# Editing a nanobody against a Vibrio lipoprotein

The target is a Vibrio lipoprotein, or possibly one domain of it: MDRPMKARFLLLLLVLAGCSDIVQSHYDNYQQAQADQLFERGWLPDVLPVSTTQIEVANDLDSNTSQGSFVIAEKEIAQFLSQLQPLETANQYRFESDNSVWIFTLEEAGKVRYQLSEYHSEMK

The starting binder is a 116-residue nanobody (VHH): EVKLVESGGGLVQPGGSLRLSCAASGSPFSLLTMGWYRQTPGKQRDLVADIQIVGKTNYGDSVKGRFTISRDNTKNTVYLQMNSLKPEDTAVYYCYGATYSNKEYWGQGTQVTVSS

Computed backbone of the complex, before any changes:
Amino acid sequence: MDRPMKARFLLLLLVLAGCSDIVQSHYDNYQQAQADQLFERGWLPDVLPVSTTQIEVANDLDSNTSQGSFVIAEKEIAQFLSQLQPLETANQYRFESDNSVWIFTLEEAGKVRYQLSEYHSEMK
Amino acid sequence: EVKLVESGGGLVQPGGSLRLSCAASGSPFSLLTMGWYRQTPGKQRDLVADIQIVGKTNYGDSVKGRFTISRDNTKNTVYLQMNSLKPEDTAVYYCYGATYSNKEYWGQGTQVTVSS
């Protein structure tokens, strides 16, 4: 005598996408990033020198954050920094646009790391 | 490697003035944050003034309005104009430099003595 089969709605397997919600992109240069509308989509502000290379972007779609890196020529560092707000640490700079805040950290050989977060301060 | 050489220290009467100079070599000068710290015996170094790559200046509270930092990128030199000197300004003054990647360099120091 076989037992009747019961519906097991509590064992419904949700097929999750096997990838994280982190979307990674690489651009060899500024022109490739611009062609993919990186700056228009808001993951990086359009303050990078047009000679920028080795652009790495990791976007977290769940938290609306981004982090990555790029390389600028040393001769363009002063102009790049002139668009940013210097922080207390000599190698860190801030840029704000809308509700977004980028922190840029300068490293040797013109390498720049960045982190994007949303600005939801209660200051206003 | 960045090398920093201070000059212009000495003995001065209260109310007097001195101008310190610091010459830098070994890195593009226009890409250095430059500044001055001072130290009295038994104390840690205190910020006197700095001038950032983008030209922003910062001063310690005790020297605001009396001291002026400036730089001449064509001479690879930073200056500290010290006016209205007080006995409490007596210290060893150190030139400070930081690269755009925050590697820090220090001069050997120059003595400033403010005394009657």
């Amino acid at each position: 005598m076989d037992r009747p089969m019961k519906a097991r709605f509590l064992l419904l397997l949700l097929v999750l996408a096997g990838c994280s919600d982190i979307v990674q992109s690489h651009y060899d240069n500024y022109q490739q990033a611009q062609a993919d509308q990186l700056f228009e989509r808001g993951w990086l502000p359009d303050v990078l020198p047009v000679s920028t290379t080795q652009i790495e972007v990791a976007n977290d779609l769940d938290s609306n954050t981004s982090q990555g890196s790029f390389v600028i020529a040393e001769k363009e560092i002063a102009q790049f920094l002139s668009q940013l707000q210097p922080l207390e640490t000599a190698n860190q700079y801030r840029f704000e646009s809308d509700n977004s805040v980028w922190i840029f950290t300068l490293e040797e050989a013109g390498k720049v790391r960045y982190q994007l977060s949303e600005y939801h301060s209660e200051m206003k | 490697e960045v090398k920093l050489v201070e000059s212009g220290g000495g003995l001065v009467q209260p109310g007097g003035s001195l101008r310190l100079s610091c010459a830098a070599s070994g890195s593009p000068f226009s890409l250095l944050t430059m500044g001055w710290y001072r130290q009295t015996p038994g104390k840690q170094r205190d910020l006197v003034a700095d001038i950032q790559i983008v030209g922003k200046t910062n001063y310690g509270d005790s020297v605001k309005g009396r001291f002026t930092i400036s730089r001449d990128n064509t001479k690879n030199t930073v200056y500290l104009q010290m006016n209205s000197l007080k006995p409490e300004d007596t210290a060893v003054y150190y030139c400070y430099g930081a690269t755009y990647s925050n590697k820090e360099y220090w001069g050997q120091g120059t003595q400033v003595t403010v005394s009657s």

The site on the target includes a helical face (Glu74, Ile77, Ala78, Leu81, Ser82), a loop from Pro86 to Asn91, and a mostly strand segment from Leu106 to Gly110. Numbering runs sequentially along each chain and follows no antibody scheme.

The binder reaches the site with its three variable loops. Leu31 in CDR1 meets the helix, while Gln52, Ile53 and Val54 in CDR2 cover the target's Leu81 and Pro86. CDR3 contributes Tyr100, Ser101, Asn102 and Lys103.

All structures here are computed, so every effect on binding is a prediction and none is a measurement. Each trial edits the current lead, the best design so far, and is compared with it.

## Trial 1: valine 54 to leucine

Changing valine 54 to leucine in CDR2 has a negative predicted effect. Valine rests against the target's Leu81 and Pro86. Leucine keeps Leu81 but trades Pro86 for Ser82, and the binder's neighbouring Ile53 loses its contact with Leu81. The longer side chain seems to disturb a compact nonpolar fit, so the starting design remains the current lead.

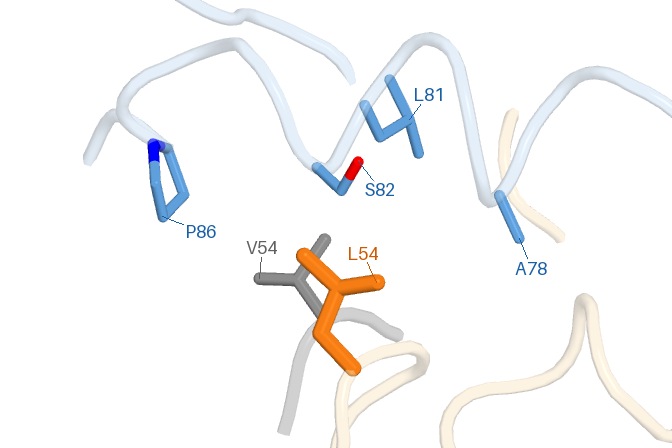
Valine 54 to leucine, with the old side chain gray, the new one orange, and target residues, including Leu81, Ser82 and Pro86, blue. Only one of the repeated predictions is pictured each time, with dashes for its possible hydrogen bonds; the description keeps to bonds found in a majority of the models.

## Trial 2: threonine 33 to leucine, isoleucine 53 to valine

With threonine 33 to leucine and isoleucine 53 to valine, the predicted effect is strongly negative. In the current lead, Thr33 in CDR1 only grazes the target's Ala90, and Ile53 lies against Leu81. The variant has no reliable placement on the target. Shortening residue 53 might weaken the packing, but either edit could be responsible, and both are dropped.

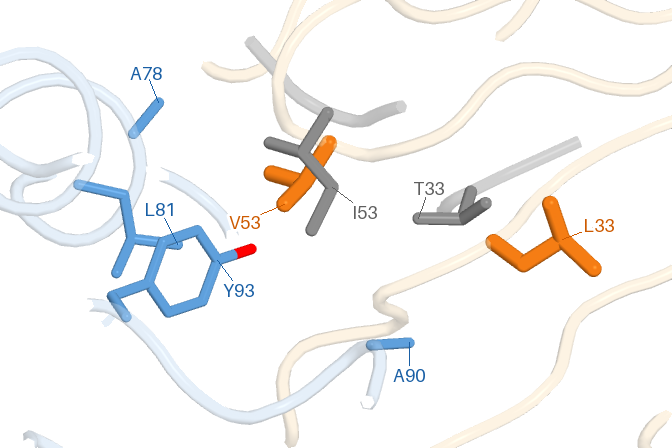
Threonine 33 to leucine and isoleucine 53 to valine, with target Ala78, Leu81, Ala90 and Tyr93.

## Trial 3: serine 101 to lysine

For serine 101 to lysine, the predicted effect is sharply negative. This CDR3 serine sits against the target's Glu107 and Glu108, where a positive charge looks attractive. Yet no dependable complex emerges, and the contacts do not explain why. Nearby acids evidently do not guarantee a useful salt bridge, and serine stays.

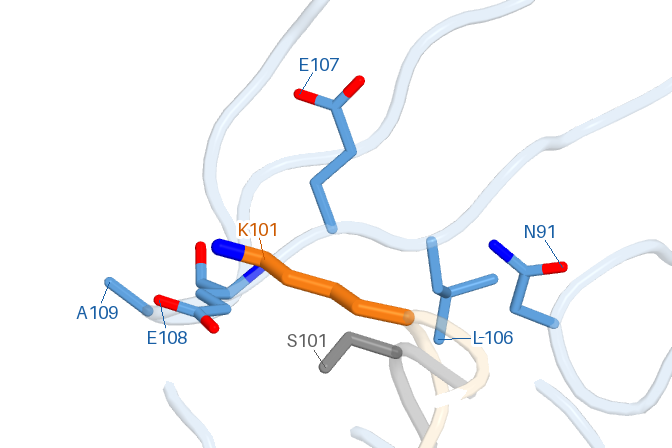
Serine 101 to lysine, laid onto the earlier design's pose, with target Glu107 and Glu108.

## Trial 4: isoleucine 53 to methionine, tyrosine 100 to arginine

Pairing isoleucine 53 to methionine with tyrosine 100 to arginine gives a large negative predicted effect. Tyr100 hydrogen-bonds to the target's Glu74 and the backbone of Ala109 and Gly110, and nestles against Glu74, Ile77 and Leu106. Arginine replaces its ring with a flexible charged chain, while methionine alters the group facing Leu81. The binding position becomes uncertain, the two effects cannot be separated, and neither edit is kept.

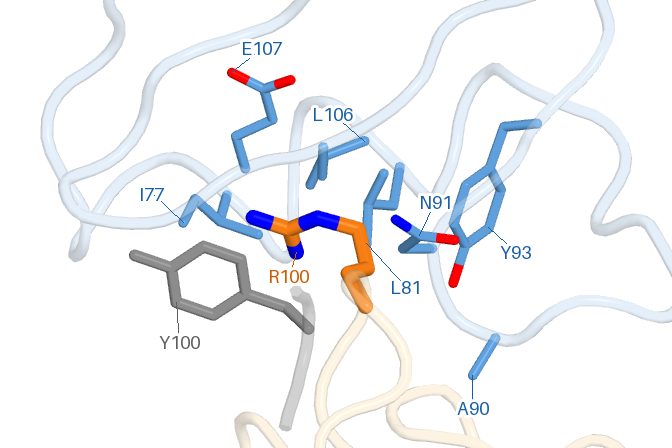
Tyrosine 100 to arginine, laid onto the earlier design's pose, with target Ile77, Leu81 and Leu106.

## Trial 5: leucine 31 to phenylalanine

The predicted effect of leucine 31 to phenylalanine is strongly negative. Leucine makes a nonpolar contact with Ile77 on the target's helix, whereas the variant cannot be placed with confidence. Both side chains are hydrophobic, so shape may be what matters here. Leucine is retained.

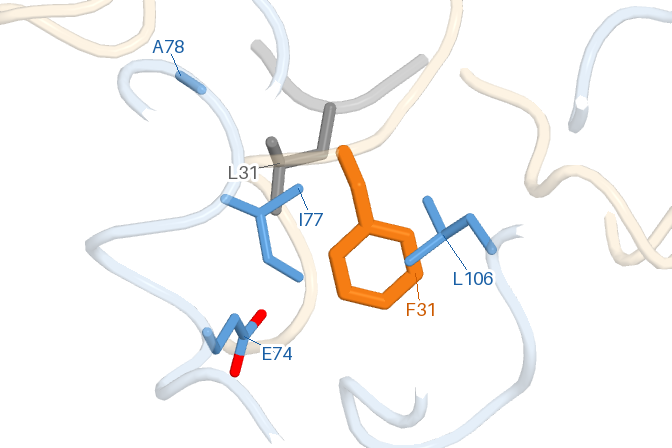
Leucine 31 to phenylalanine, with target Glu74, Ile77, Ala78 and Leu106.

## Trial 6: serine 101 to threonine

Serine 101 to threonine has a heavily negative predicted effect. Threonine preserves the hydroxyl and adds only a methyl group, yet the defined fit against the target's Glu107 and Glu108 gives way to an uncertain arrangement. Branching next to the backbone may suit this part of CDR3 poorly. The current lead is unchanged.

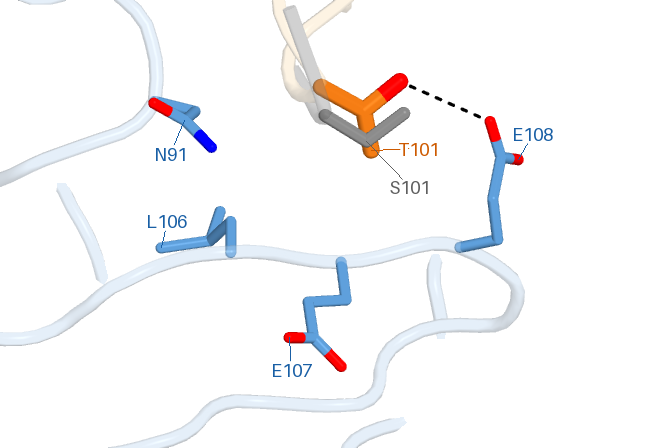
Serine 101 to threonine, with target Asn91, Leu106, Glu107 and Glu108.

## Trial 7: tyrosine 100 to phenylalanine

On changing tyrosine 100 to phenylalanine, the predicted effect is severely negative. The ring that lay against the target's Ile77 and Leu106 remains, but the complex is no longer well defined. Since the edit removes only the hydroxyl, side-chain hydrogen bonding in the region of Glu74, Ala109 and Gly110 probably helps anchor the binder. Tyrosine stays.

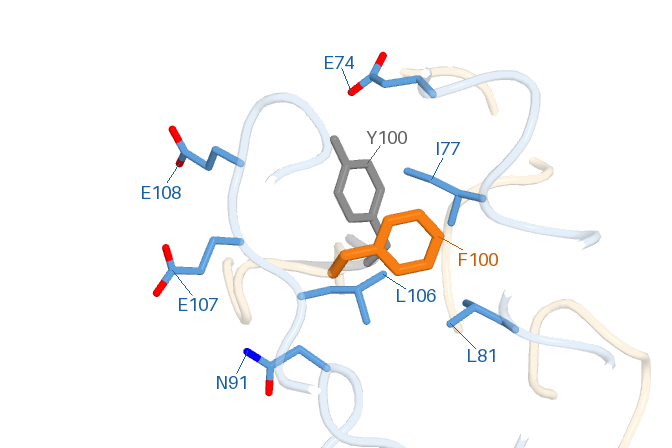
Tyrosine 100 to phenylalanine, laid onto the earlier design's pose, with target Glu74, Ile77 and Leu106.

## Trial 8: tyrosine 100 to methionine

A large negative predicted effect follows tyrosine 100 to methionine. Methionine could offer nonpolar surface to the target's Ile77 and Leu106, but it has neither ring nor hydroxyl, and no trustworthy pose results. As with phenylalanine, hydrophobicity alone appears insufficient, and the edit is discarded.

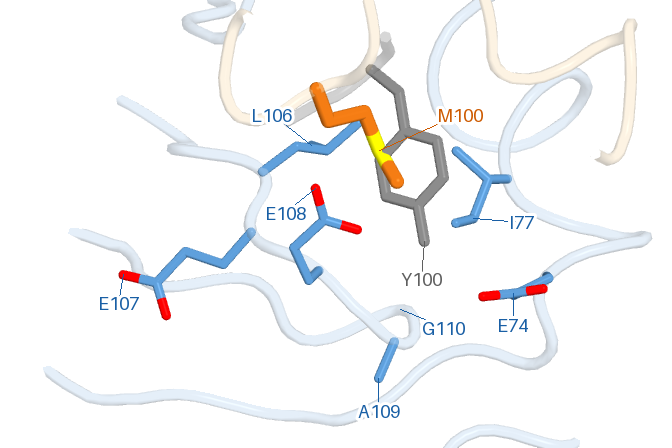
Tyrosine 100 to methionine, with target Glu74, Ile77, Leu106, Ala109 and Gly110.

## Trial 9: isoleucine 53 to valine, tyrosine 100 to arginine

When isoleucine 53 to valine accompanies tyrosine 100 to arginine, the predicted effect is strongly negative. Valine offers less surface to the target's Leu81. Arginine could in principle pair with Glu74, but it cannot copy tyrosine's shape. The binder's location is unresolved, and because neither edit appears alone, neither can take the blame. Both are set aside.

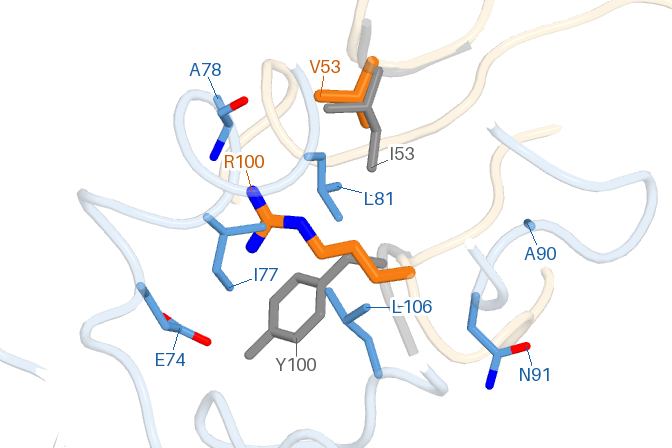
Isoleucine 53 to valine and tyrosine 100 to arginine, laid onto the earlier design's pose, with target Glu74, Ile77 and Leu81.

## Trial 10: lysine 103 to histidine

Lysine 103 to histidine brings a steeply negative predicted effect. This CDR3 lysine forms a salt bridge with the target's Glu108, while the variant has no credible pose. Histidine is shorter and mostly uncharged at neutral pH, so loss of the charge pair is a plausible cause. Lysine is kept.

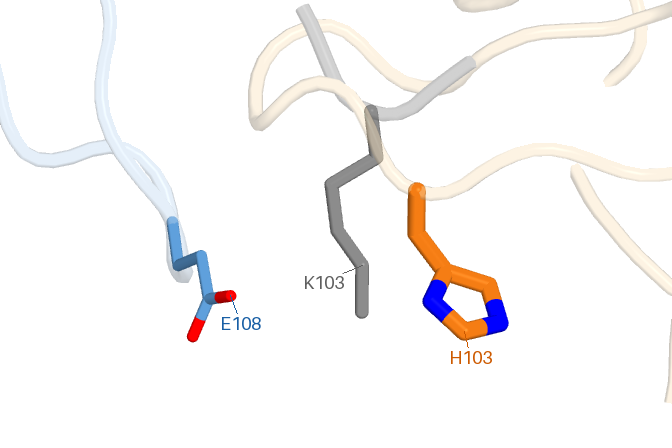
Lysine 103 to histidine, with target Glu108.

## Trial 11: isoleucine 53 to phenylalanine, valine 54 to isoleucine

Together, isoleucine 53 to phenylalanine and valine 54 to isoleucine have a very negative predicted effect. Both original residues touch the target's Leu81, and Val54 also reaches Pro86. Enlarging the pair leaves the binding geometry in doubt. Crowding would be consistent with trial 1, though the individual contributions are unknown. Neither edit goes forward.

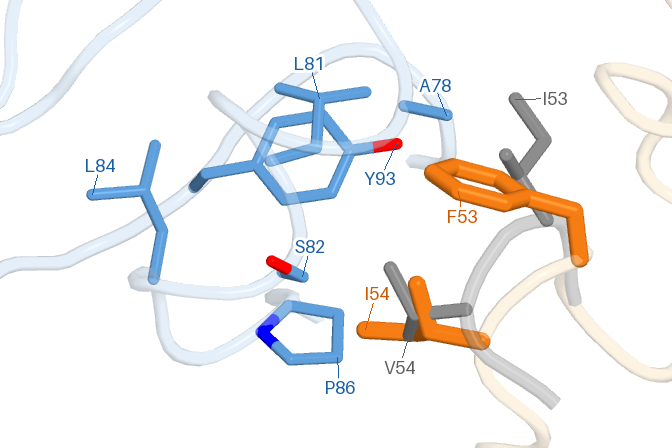
Isoleucine 53 to phenylalanine and valine 54 to isoleucine, with target Leu81, Ser82 and Pro86.

## Trial 12: leucine 31 to tyrosine, asparagine 102 to glutamine

The predicted effect is strongly negative for leucine 31 to tyrosine with asparagine 102 to glutamine. Leu31 meets the target's Ile77 and Asn102 meets Asn91, but the variant yields no reliable contacts to compare. Trial 5 makes a ring at position 31 suspect, although the longer amide at 102 could also contribute. The current lead stands.

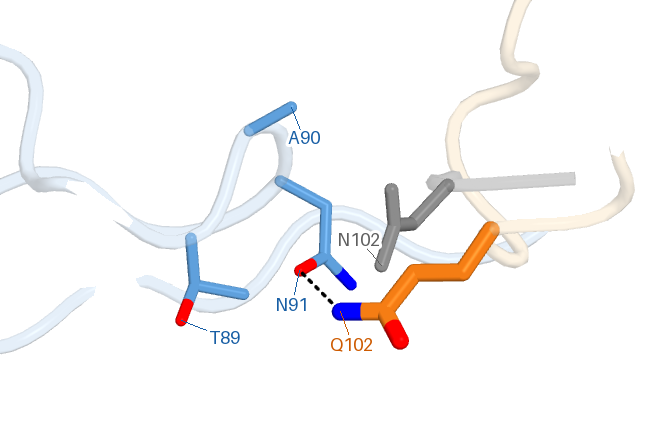
Asparagine 102 to glutamine, with target Thr89, Ala90 and Asn91.

## Trial 13: serine 101 to tyrosine

Changing serine 101 to tyrosine has a positive predicted effect. Tyrosine lies against the same target residues as serine, Glu107 and Glu108, so new partners do not explain the gain. Its flat ring may cover the nonpolar stems of these glutamates better than serine, threonine or lysine can. This variant becomes the current lead.

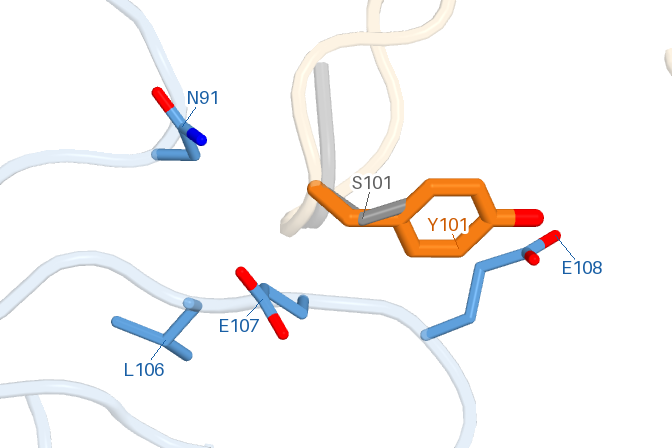
Serine 101 to tyrosine, with target Asn91, Leu106, Glu107 and Glu108.

## Trial 14: glutamine 52 to threonine, tyrosine 101 to threonine

Glutamine 52 to threonine plus tyrosine 101 to threonine produces a large negative predicted effect. The edits shorten the side chain touching the target's Pro86 and remove the ring beside Glu107 and Glu108, and the pose becomes unreliable. Threonine at 101 already fares badly alone in trial 6, so little can be inferred about position 52. Both edits are dropped.

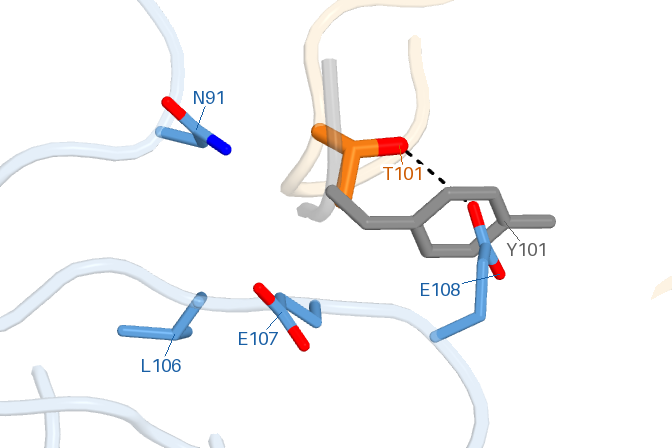
Tyrosine 101 to threonine, with target Asn91, Leu106, Glu107 and Glu108.

## Trial 15: leucine 31 to valine

With leucine 31 to valine, the predicted effect is sharply negative. Leucine reaches the target's Ile77, whereas the shorter valine leaves the binder without a convincing placement. Since the larger phenylalanine also does poorly, this spot seems to suit leucine's particular length and shape. Tyr101 remains the only edit carried forward.

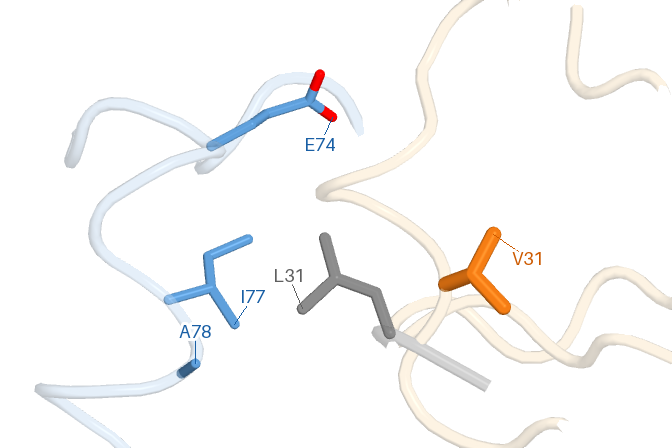
Leucine 31 to valine, with target Glu74, Ile77 and Ala78.

## Trial 16: lysine 56 to glutamate, tyrosine 101 to leucine

For lysine 56 to glutamate with tyrosine 101 to leucine, the predicted effect is heavily negative. In the current lead, Lys56 in CDR2 touches the target's Pro86, and Tyr101 covers Glu107 and Glu108. The variant has no clear binding mode. Adding negative charge against an acidic site could hurt, as could losing the ring, and neither edit is adopted.

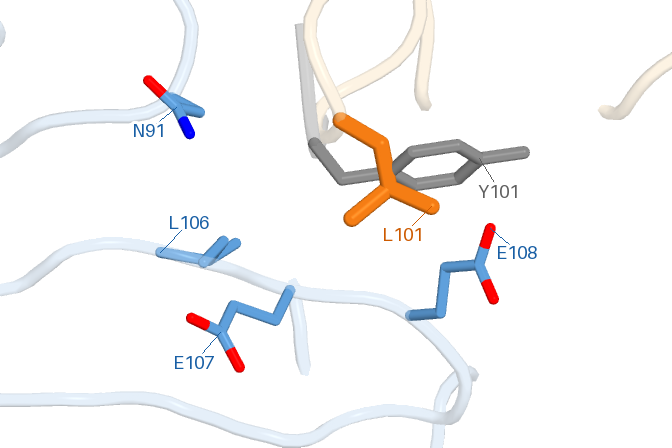
Tyrosine 101 to leucine, with target Asn91, Leu106, Glu107 and Glu108.

## Trial 17: threonine 33 to tryptophan, lysine 56 to tyrosine

Combining threonine 33 to tryptophan with lysine 56 to tyrosine gives a positive predicted effect. Where threonine only brushes the target's Ala90, tryptophan spreads across Glu88, Thr89 and Ala90. Tyr56 keeps the contact with Pro86, and aromatic rings often sit well on proline. The binder's Asn102 also gains a hydrogen bond to the backbone of Ala90. Fuller coverage of this loop probably helps, though neither edit can be credited separately. Both enter the current lead.

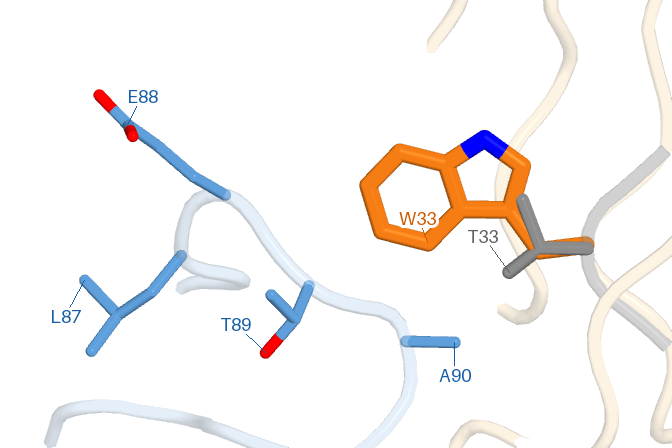
Threonine 33 to tryptophan, with target Leu87, Glu88, Thr89 and Ala90.

## The best design

The best design overall comes from trial 17: EVKLVESGGGLVQPGGSLRLSCAASGSPFSLLWMGWYRQTPGKQRDLVADIQIVGYTNYGDSVKGRFTISRDNTKNTVYLQMNSLKPEDTAVYYCYGATYYNKEYWGQGTQVTVSS

It differs from the start by Trp33, Tyr56 and Tyr101. Its predicted binding is far better than the starting design's, and its interface is modelled with confidence.

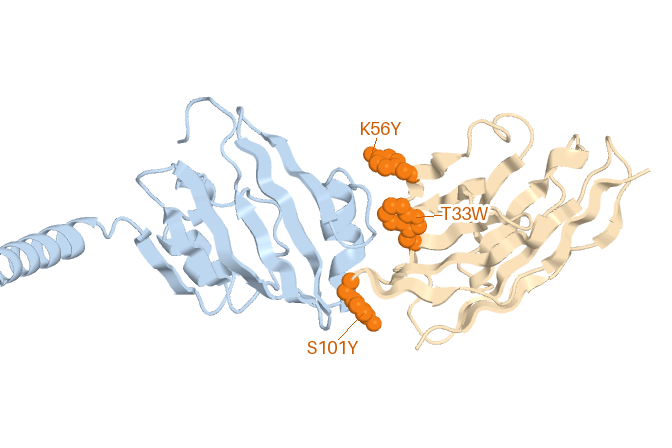
The whole final complex, with the target pale blue, the binder pale orange, and side chains that differ from the start as orange spheres.

## What this target wants from a binder

The predictions favor tyrosine at binder position 100, with a ring for the target's Ile77 and Leu106 and a hydroxyl for hydrogen bonding near Glu74, Ala109 and Gly110. Along the helix, they favor modest aliphatic side chains: Leu31 against Ile77 and Ala78, and Val54 between Leu81 and Pro86.

Elsewhere they favor broad aromatic surfaces. Tyr101 covers the target's Glu107 and Glu108, while Trp33 and Tyr56, supported only as a pair, cover the loop. The binder's Gln52 and Asn102 add contacts with that loop, though neither is varied alone.

The binder's Ile53 and Lys103 are not among the main contacts in the final model, but no tested replacement gives a reason to change them. The predictions argue against removing the hydroxyl at 100, resizing Leu31, enlarging Val54, and placing lysine or threonine at 101 or histidine at 103. Even chemically conservative edits can carry a large predicted cost at this site.